# Designing a minibinder against FliT

A single tryptophan, the only one in the target sequence, lies in a largely helical site on the flagellar protein FliT from Mitsuokella, among leucines, aromatic rings and charged side chains.

Target sequence: MSDEQRARAQAEEDFRLYLTLSEEMLKFISREDVEEFLDLQQQRDALVERMKENPATEAFREEAACRAIVARIQPIEQQLLYKAKAWLNKSRRQTAAVKNYSVTPLDVHPAGNFISRDS

Starting 94-residue minibinder: MRRRSAAEELVDEADRAAEEWKQAVSGKGGPPPSEEELLEEAMDAVEKLFKLIDESDDDDDDDFFAFVPARYAIRIVFQAFVQIFKRRRRARRA

The two are predicted to dock like this:
Amino acid sequence: MSDEQRARAQAEEDFRLYLTLSEEMLKFISREDVEEFLDLQQQRDALVERMKENPATEAFREEAACRAIVARIQPIEQQLLYKAKAWLNKSRRQTAAVKNYSVTPLDVHPAGNFISRDS
Amino acid sequence: MRRRSAAEELVDEADRAAEEWKQAVSGKGGPPPSEEELLEEAMDAVEKLFKLIDESDDDDDDDFFAFVPARYAIRIVFQAFVQIFKRRRRARRA
Repeated sequence: MSDEQRARAQAEEDFRLYLTLSEEMLKFISREDVEEFLDLQQQRDALVERMKENPATEAFREEAACRAIVARIQPIEQQLLYKAKAWLNKSRRQTAAVKNYSVTPLDVHPAGNFISRDS
Repeated sequence: MRRRSAAEELVDEADRAAEEWKQAVSGKGGPPPSEEELLEEAMDAVEKLFKLIDESDDDDDDDFFAFVPARYAIRIVFQAFVQIFKRRRRARRA
């Protein structure tokens, strides 16, 4: 097997590993398992750096086999992005709600709304 | 003089947004940011990265490095989550 054939095979395996890692990340983001998700994300980042060092990566990207793998990655990436954004927005709303309640003292008694709890 | 590809410029812009996030989290030598400030800074960085993702669609090629802004945005969200939970645990103990 030539060095060029070996480099191309490695590029294909790297793209397939990226797909596998992305699928695993989607499982952990749904569980909100932050530490496992970040570990997988670090593995994906390291993989990308390795792929940049392989000169066959760019040539393989032009092949139909690579385009097929990337087409499978793309919707997973979008799902990850939507879930991450939704979670961030949820956290912003929860933080804003806590801040609003902190501005209103607990001993404030609007007429009629807290008769059963009035002190 | 070599022209820079759209993918190289995309990566540079994503790196810049991620670096701005790191600086915001550190408090830039001042007091650490509040939870609200952390979330706003995370959202600001993520929105910049979403804009980069939208701009990459104009090339219409599935450039693998066009995923860089998405990867950075996801990482920033989860880093903000870890920071917030650590602060909430500390605040409960104080």

All structures and outcomes here came from computation, and none was measured. Each trial applied swaps to the incumbent, the best design so far, and was compared with it. Swapped residues always belong to the binder, and their contacts to the target.

## Around target L88 and T95

Trial 1 made A42F/V77W. A42, in binder helix 2, lay against target L88, and V77, in helix 3, against A84 and L88. Predicted affinity fell, and no reliable pose emerged. Two large rings may have been too much for this space.

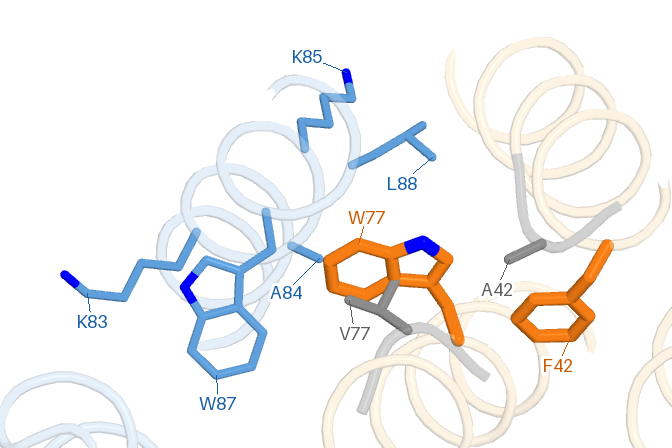
V77W and A42F near target A84, W87 and L88, with old side chains in gray, new ones in orange and target residues in blue. The close-ups each come from a single predicted structure, whose polar contacts are dashed; the discussion ignores those that don't recur across predictions.

Trial 2 combined F67R/F81I in helix 3. F67 had touched target V70, I73, Q74 and E77, and F81 had touched V34. The modelled interaction got weaker. With the binder's placement uncertain, neither lost ring could be singled out.

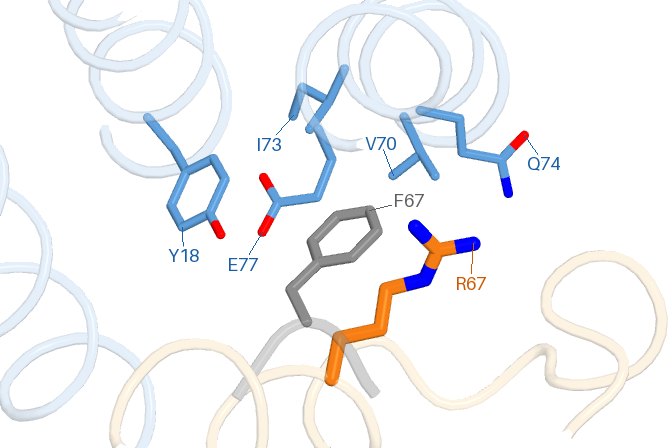
F67R beside target V70, I73, Q74 and E77.

In trial 3, L39V/R88I changed a leucine resting on target S91, R92 and T95 and an arginine hydrogen-bonded to T95. The result was a large predicted loss, with no dependable pose. Valine has less reach than leucine, and isoleucine cannot make a side-chain hydrogen bond, so this end of the interface may have loosened.

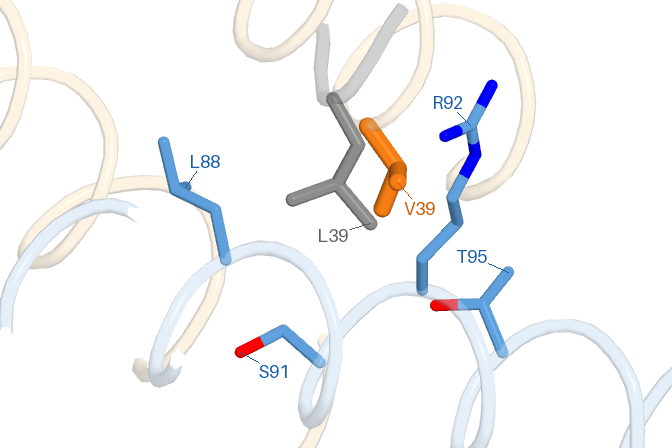
L39V with target S91, R92 and T95.

Trial 4, A73Q/R88D, replaced the same arginine and an alanine that grazed target L81. Predicted affinity fell sharply, and the pose was unresolved. Both large losses removed R88, suggesting that its long polar side chain mattered, though it was never swapped alone.

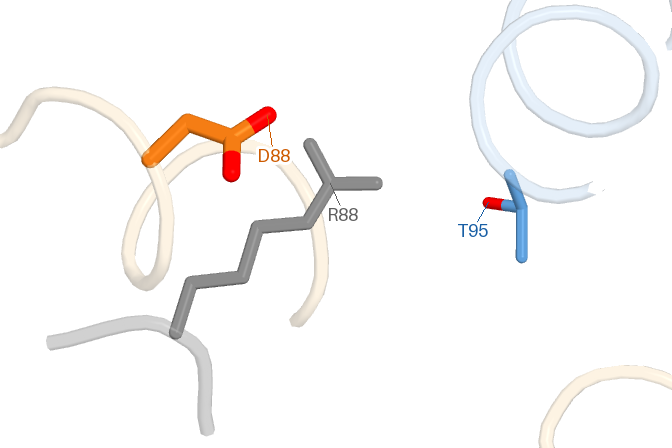
R88D near target T95, with the variant overlaid on the earlier design's pose.

## The binder loop and the hydrophobic face

Trial 5 introduced A42I/D63E/F78M. A42 met target L88, the loop residue D63 formed a salt bridge with R61, and F78 sat among I29, V34, F37, L38 and W87. Predicted binding was reduced. No trustworthy structure showed which swap was responsible.

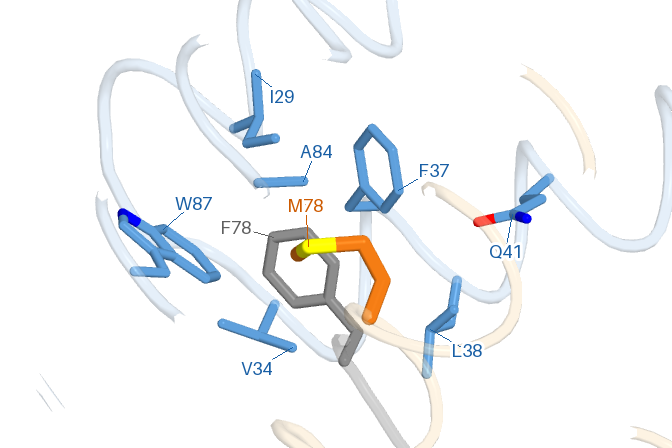
F78M among target I29, V34, F37, L38 and W87.

Trial 6, D63P/A73G, altered the partner of target R61 and the alanine near target L81. It brought a predicted loss and an uncertain pose. Proline cannot form a salt bridge and glycine tends to destabilize helices, so either could have contributed.

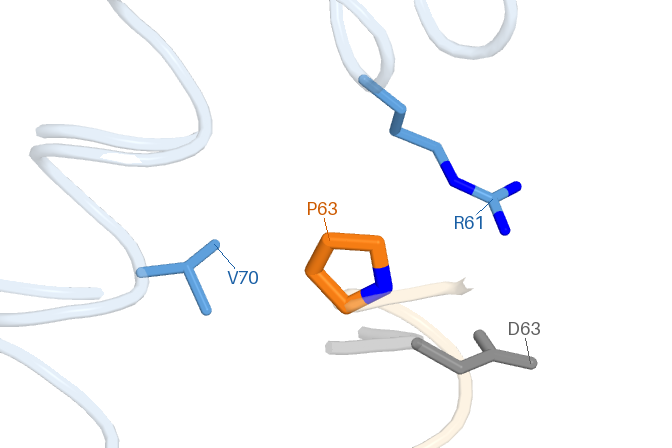
D63P near target R61 and V70.

Trial 7 removed two acids with E36V/D62A. E36 had paired with target K99, while D62 only brushed V70 and Q74. Predicted affinity dropped, and the binder could not be placed reliably. The missing charge pair was one possible cause.

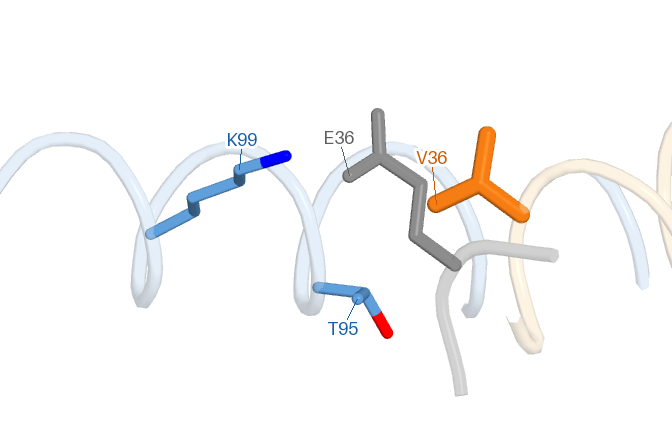
E36V near target T95 and K99, with the variant superimposed on the earlier pose.

Trial 8 was I53L/F64R. I53 made marginal contact with target L81, whereas F64 nestled against F15, Y18, V48 and M51. The modelled interaction weakened, leaving no clear pose. A charged side chain probably suited that hydrophobic patch poorly.

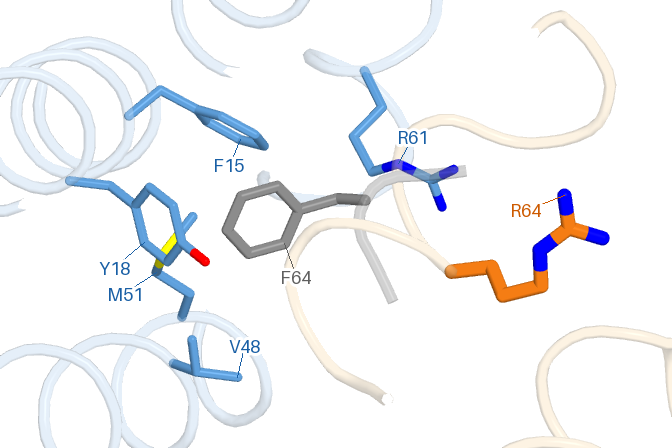
F64R by target F15, Y18, V48 and M51, with the variant laid over the earlier pose.

Trial 9 tested F67Y/I74F. F67 lay along the target helix from V70 to E77, and I74 contacted F37, L80 and L81. Predicted binding was reduced. Both swaps added bulk and may have crowded the interface, but the pose was too uncertain to tell.

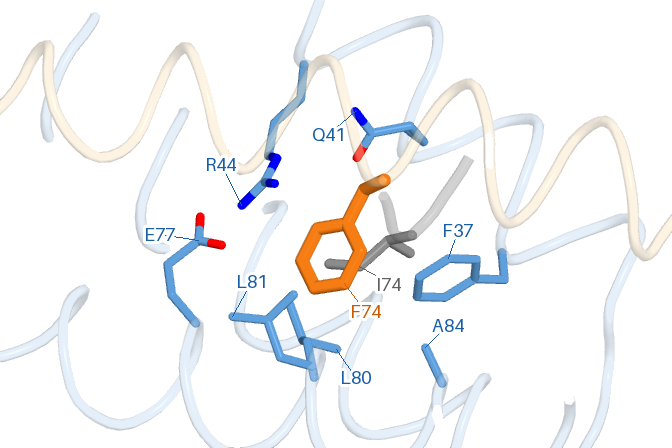
I74F among target F37, L80, L81 and A84.

## Along the target helix from E77 to L88

In trial 10, E47D/V77L shortened the acid paired with target K85 and lengthened the side chain on A84 and L88. This was a predicted loss, without a settled pose. As in trial 1, enlarging position 77 may have caused crowding, although aspartate's shorter reach could also have mattered.

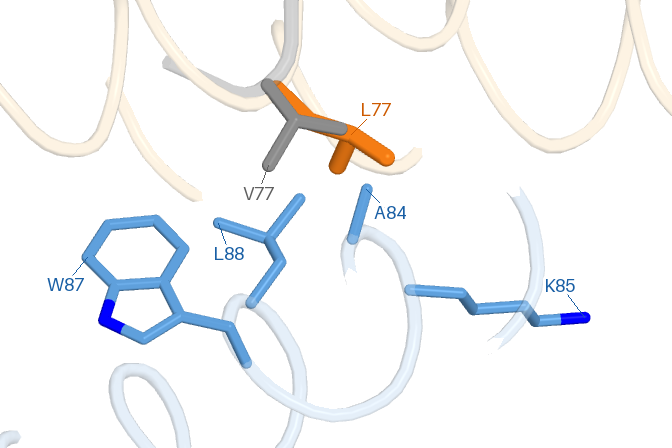
V77L beside target A84, K85, W87 and L88.

Trial 11, F50Y/F64A/F67Y, changed three phenylalanines: F50 on target L81 and K85, F64 in the F15/Y18 patch, and F67 near I73 and E77. Predicted affinity fell, and no convincing pose was found. Alanine would leave much of the patch uncovered, and the added hydroxyls may have lacked partners.

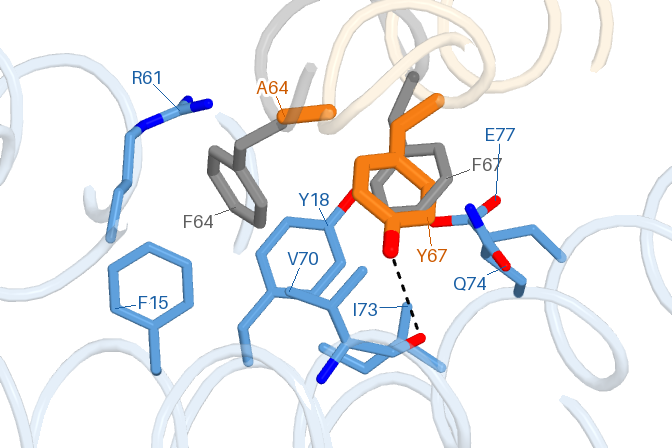
F67Y and F64A with target F15, Y18, I73 and E77.

Trial 12 made I53L/F65W/R71F. I53 skimmed target L81, and F65 touched V48 and K52. R71 lay against Y18, R44 and V48, with a hydrogen bond to Y18, a backbone hydrogen bond to Q41 and a salt bridge to D45. Predicted affinity rose, and this design became the incumbent.

The binder shifted on the target. L53 now packed against target L81, W65 against M51 and R61, and F71 against Q41, E77, L80 and L81. Binder E47 gained a salt bridge to R92, F64 reached I73 and F67 reached Q78, while L39 left S91 and R92 and A42 left L88. Burying the target's leucines plausibly outweighed the arginine's lost polar bonds, but no swap could be credited individually.

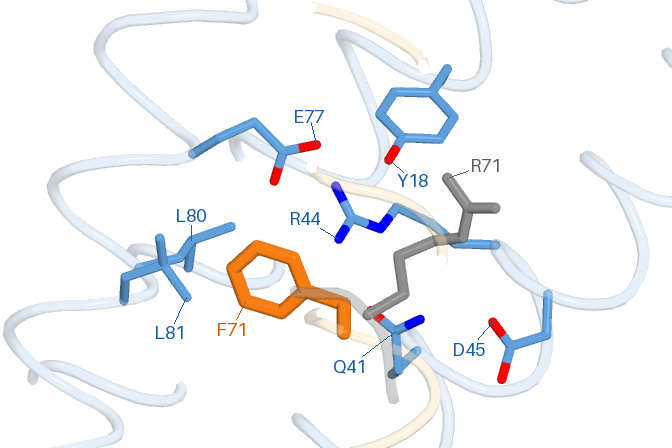
R71F with target Y18, Q41, D45, E77, L80 and L81.

Trial 13 paired F67R/F78M. In the shifted pose, F67 contacted target E77, Q78 and L81, and F78 contacted V34, F37, L38, A84, W87 and L88. The modelled interaction got stronger, and both swaps were carried forward.

R67 stayed against target L81 and formed a salt bridge with E77. The flexible M78 kept the ring's contacts except A84. Binder V82 gained W87, and F64 lost M51. Both swaps had appeared in predicted losses, in trials 2 and 5, so their value probably depended on the pose or on the accompanying swaps.

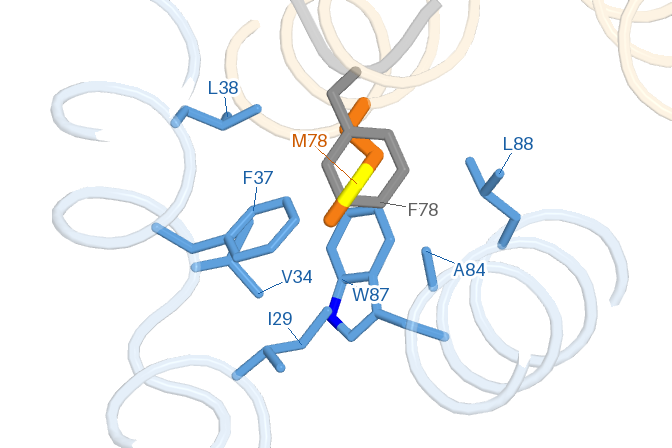
F78M among target V34, F37, L38, W87 and L88.

Trial 14, F50Y/L53A, changed two helix 2 residues that covered target L81, with F50 also touching K85. Predicted binding was greatly reduced, and the pose was no longer reliable. Shrinking L53 probably uncovered the target leucine, though F50Y had also featured in trial 11 and may have shared the blame.

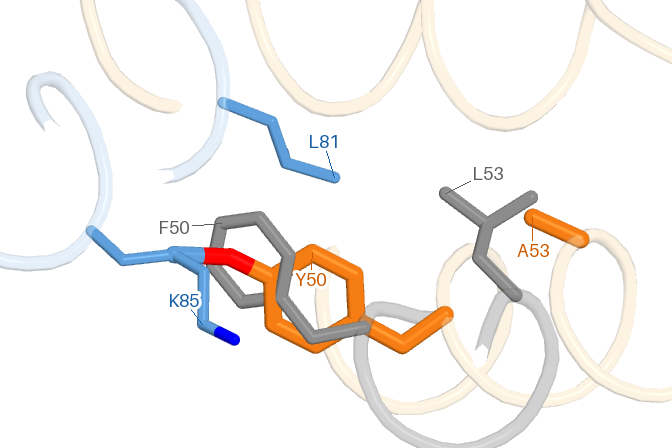
F50Y and L53A next to target L81 and K85.

## Around target W87 and its charged neighbors

Trial 15 applied R75S/M78F/K86G. R75 lay on target L38, Q41 and Q42 and formed a salt bridge with D45. M78 occupied the hydrophobic cluster around W87, and K86 paired with E35. Predicted affinity fell.

S75 touched only target Q41, G86 had no stable contact, and the restored F78 met L38, A84, W87 and L88 but missed V34 and F37. Binder F50 gained A84, but R67 lost its salt bridge, I74 left A84 and F85 left W87. Losing charge pairs with the target's acids was a likely cause.

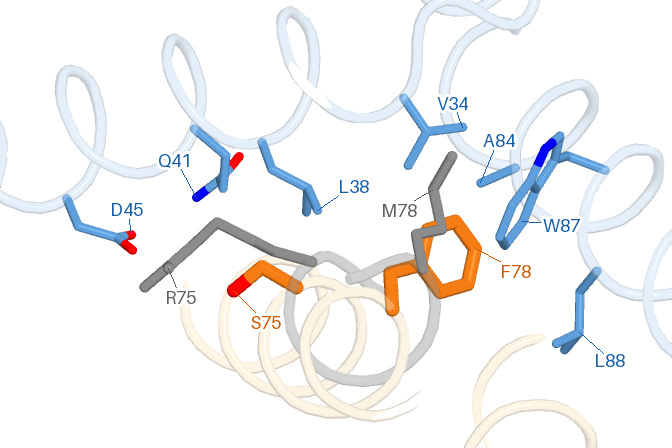
M78F and R75S with target V34, L38, Q41, D45 and W87.

Trial 16, E47R/V77A, reversed the charge paired with target R92 and trimmed a valine that scarcely reached L88. It gave a predicted gain and became the incumbent.

R47 made no lasting contact, while A77 settled against target L88. Binder F71 gained a backbone hydrogen bond to Q41, Y72 met D45, and M78 reached A84. Alanine may have let the helices approach more closely, consistent with the predicted losses for tryptophan and leucine here. The contacts did not explain any contribution from R47.

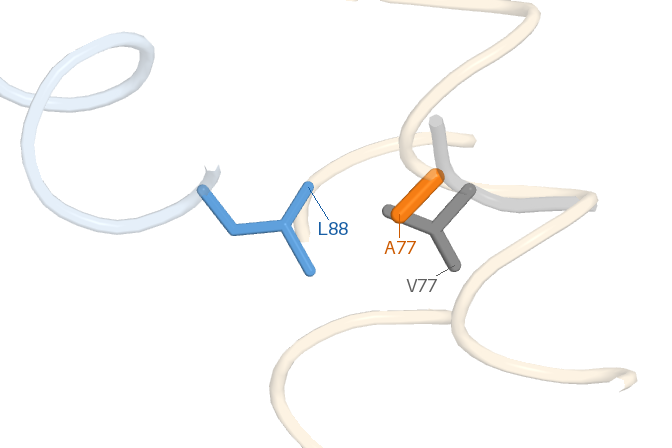
V77A opposite target L88.

Trial 17 tried M43D/F81T. M43 rested on target R92, and F81 spanned W87, L88, S91 and R92. The modelled interaction got weaker. D43 formed a salt bridge with R92, but T81 retained only W87. An exposed charge pair apparently could not replace the lost packing.

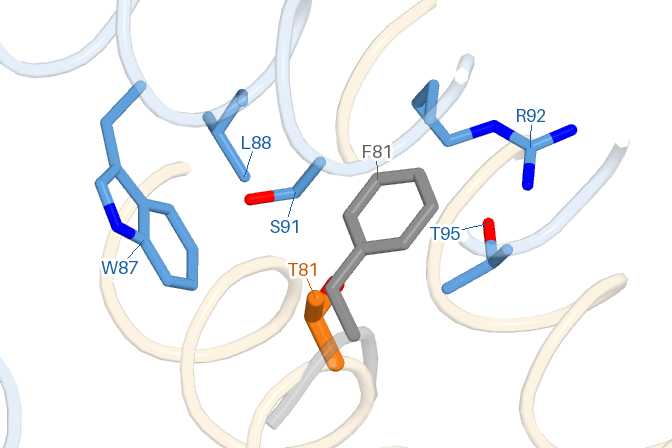
F81T with target W87, L88, S91 and R92.

## Helix 1 and the F15/Y18 patch

Trial 18 made A18I/F64M. A18, in binder helix 1, had no regular target contact, and F64 touched target F15, Y18, V70 and I73. Predicted binding was essentially unchanged, so the incumbent stayed. I18 also made no steady contact, and M64 held F15 and Y18 while losing V70 and I73. Methionine seemed to provide enough hydrophobic cover, which arginine and alanine may have lacked in the earlier pose.

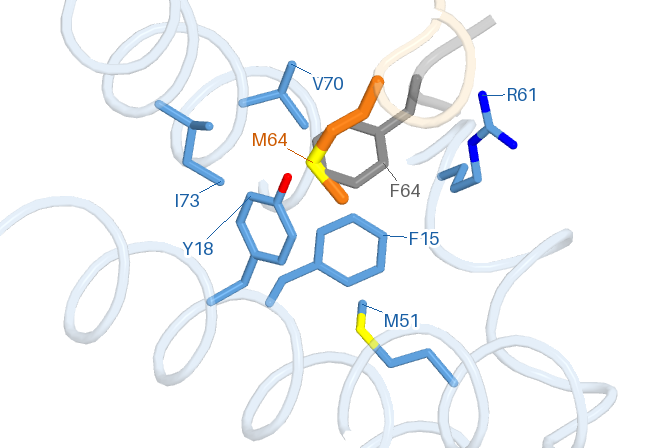
F64M near target F15, Y18, V70 and I73.

## The resulting interface

The best design came from trial 16 and carried E47R/I53L/F65W/F67R/R71F/V77A/F78M. Its interface was modelled with confidence, and it represented a large predicted gain over the start.

Final sequence: MRRRSAAEELVDEADRAAEEWKQAVSGKGGPPPSEEELLEEAMDAVRKLFKLLDESDDDDDDDFWARVPAFYAIRIAMQAFVQIFKRRRRARRA

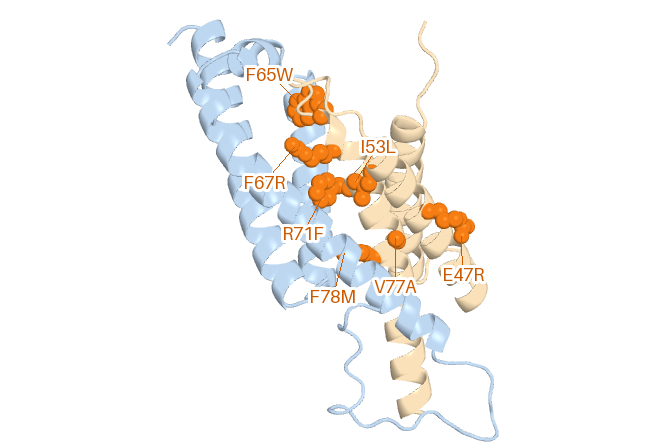
The whole final complex, with the target pale blue, the binder pale orange and side chains that differ from the start as orange spheres.

Because swaps always came in groups, preferences at single positions remained inferences. The predictions favored broad hydrophobic coverage: binder L53 and F71 on target L81, F50 on K85, M78 and F81 around W87 and L88, W65 along V48 and M51, and phenylalanine or methionine at 64 against F15 and Y18. Around this core they favored basic side chains facing acids, with binder R67, R75 and K86 meeting target E77, D45 and E35, plus the long R88 near T95.

Position 77, opposite target L88, fared best when small. The predictions argued against adding bulk there or at 42, putting tyrosine at 50, shrinking 53 or 81, placing arginine or alanine at 64, and giving up the basic residues at 75, 86 and 88.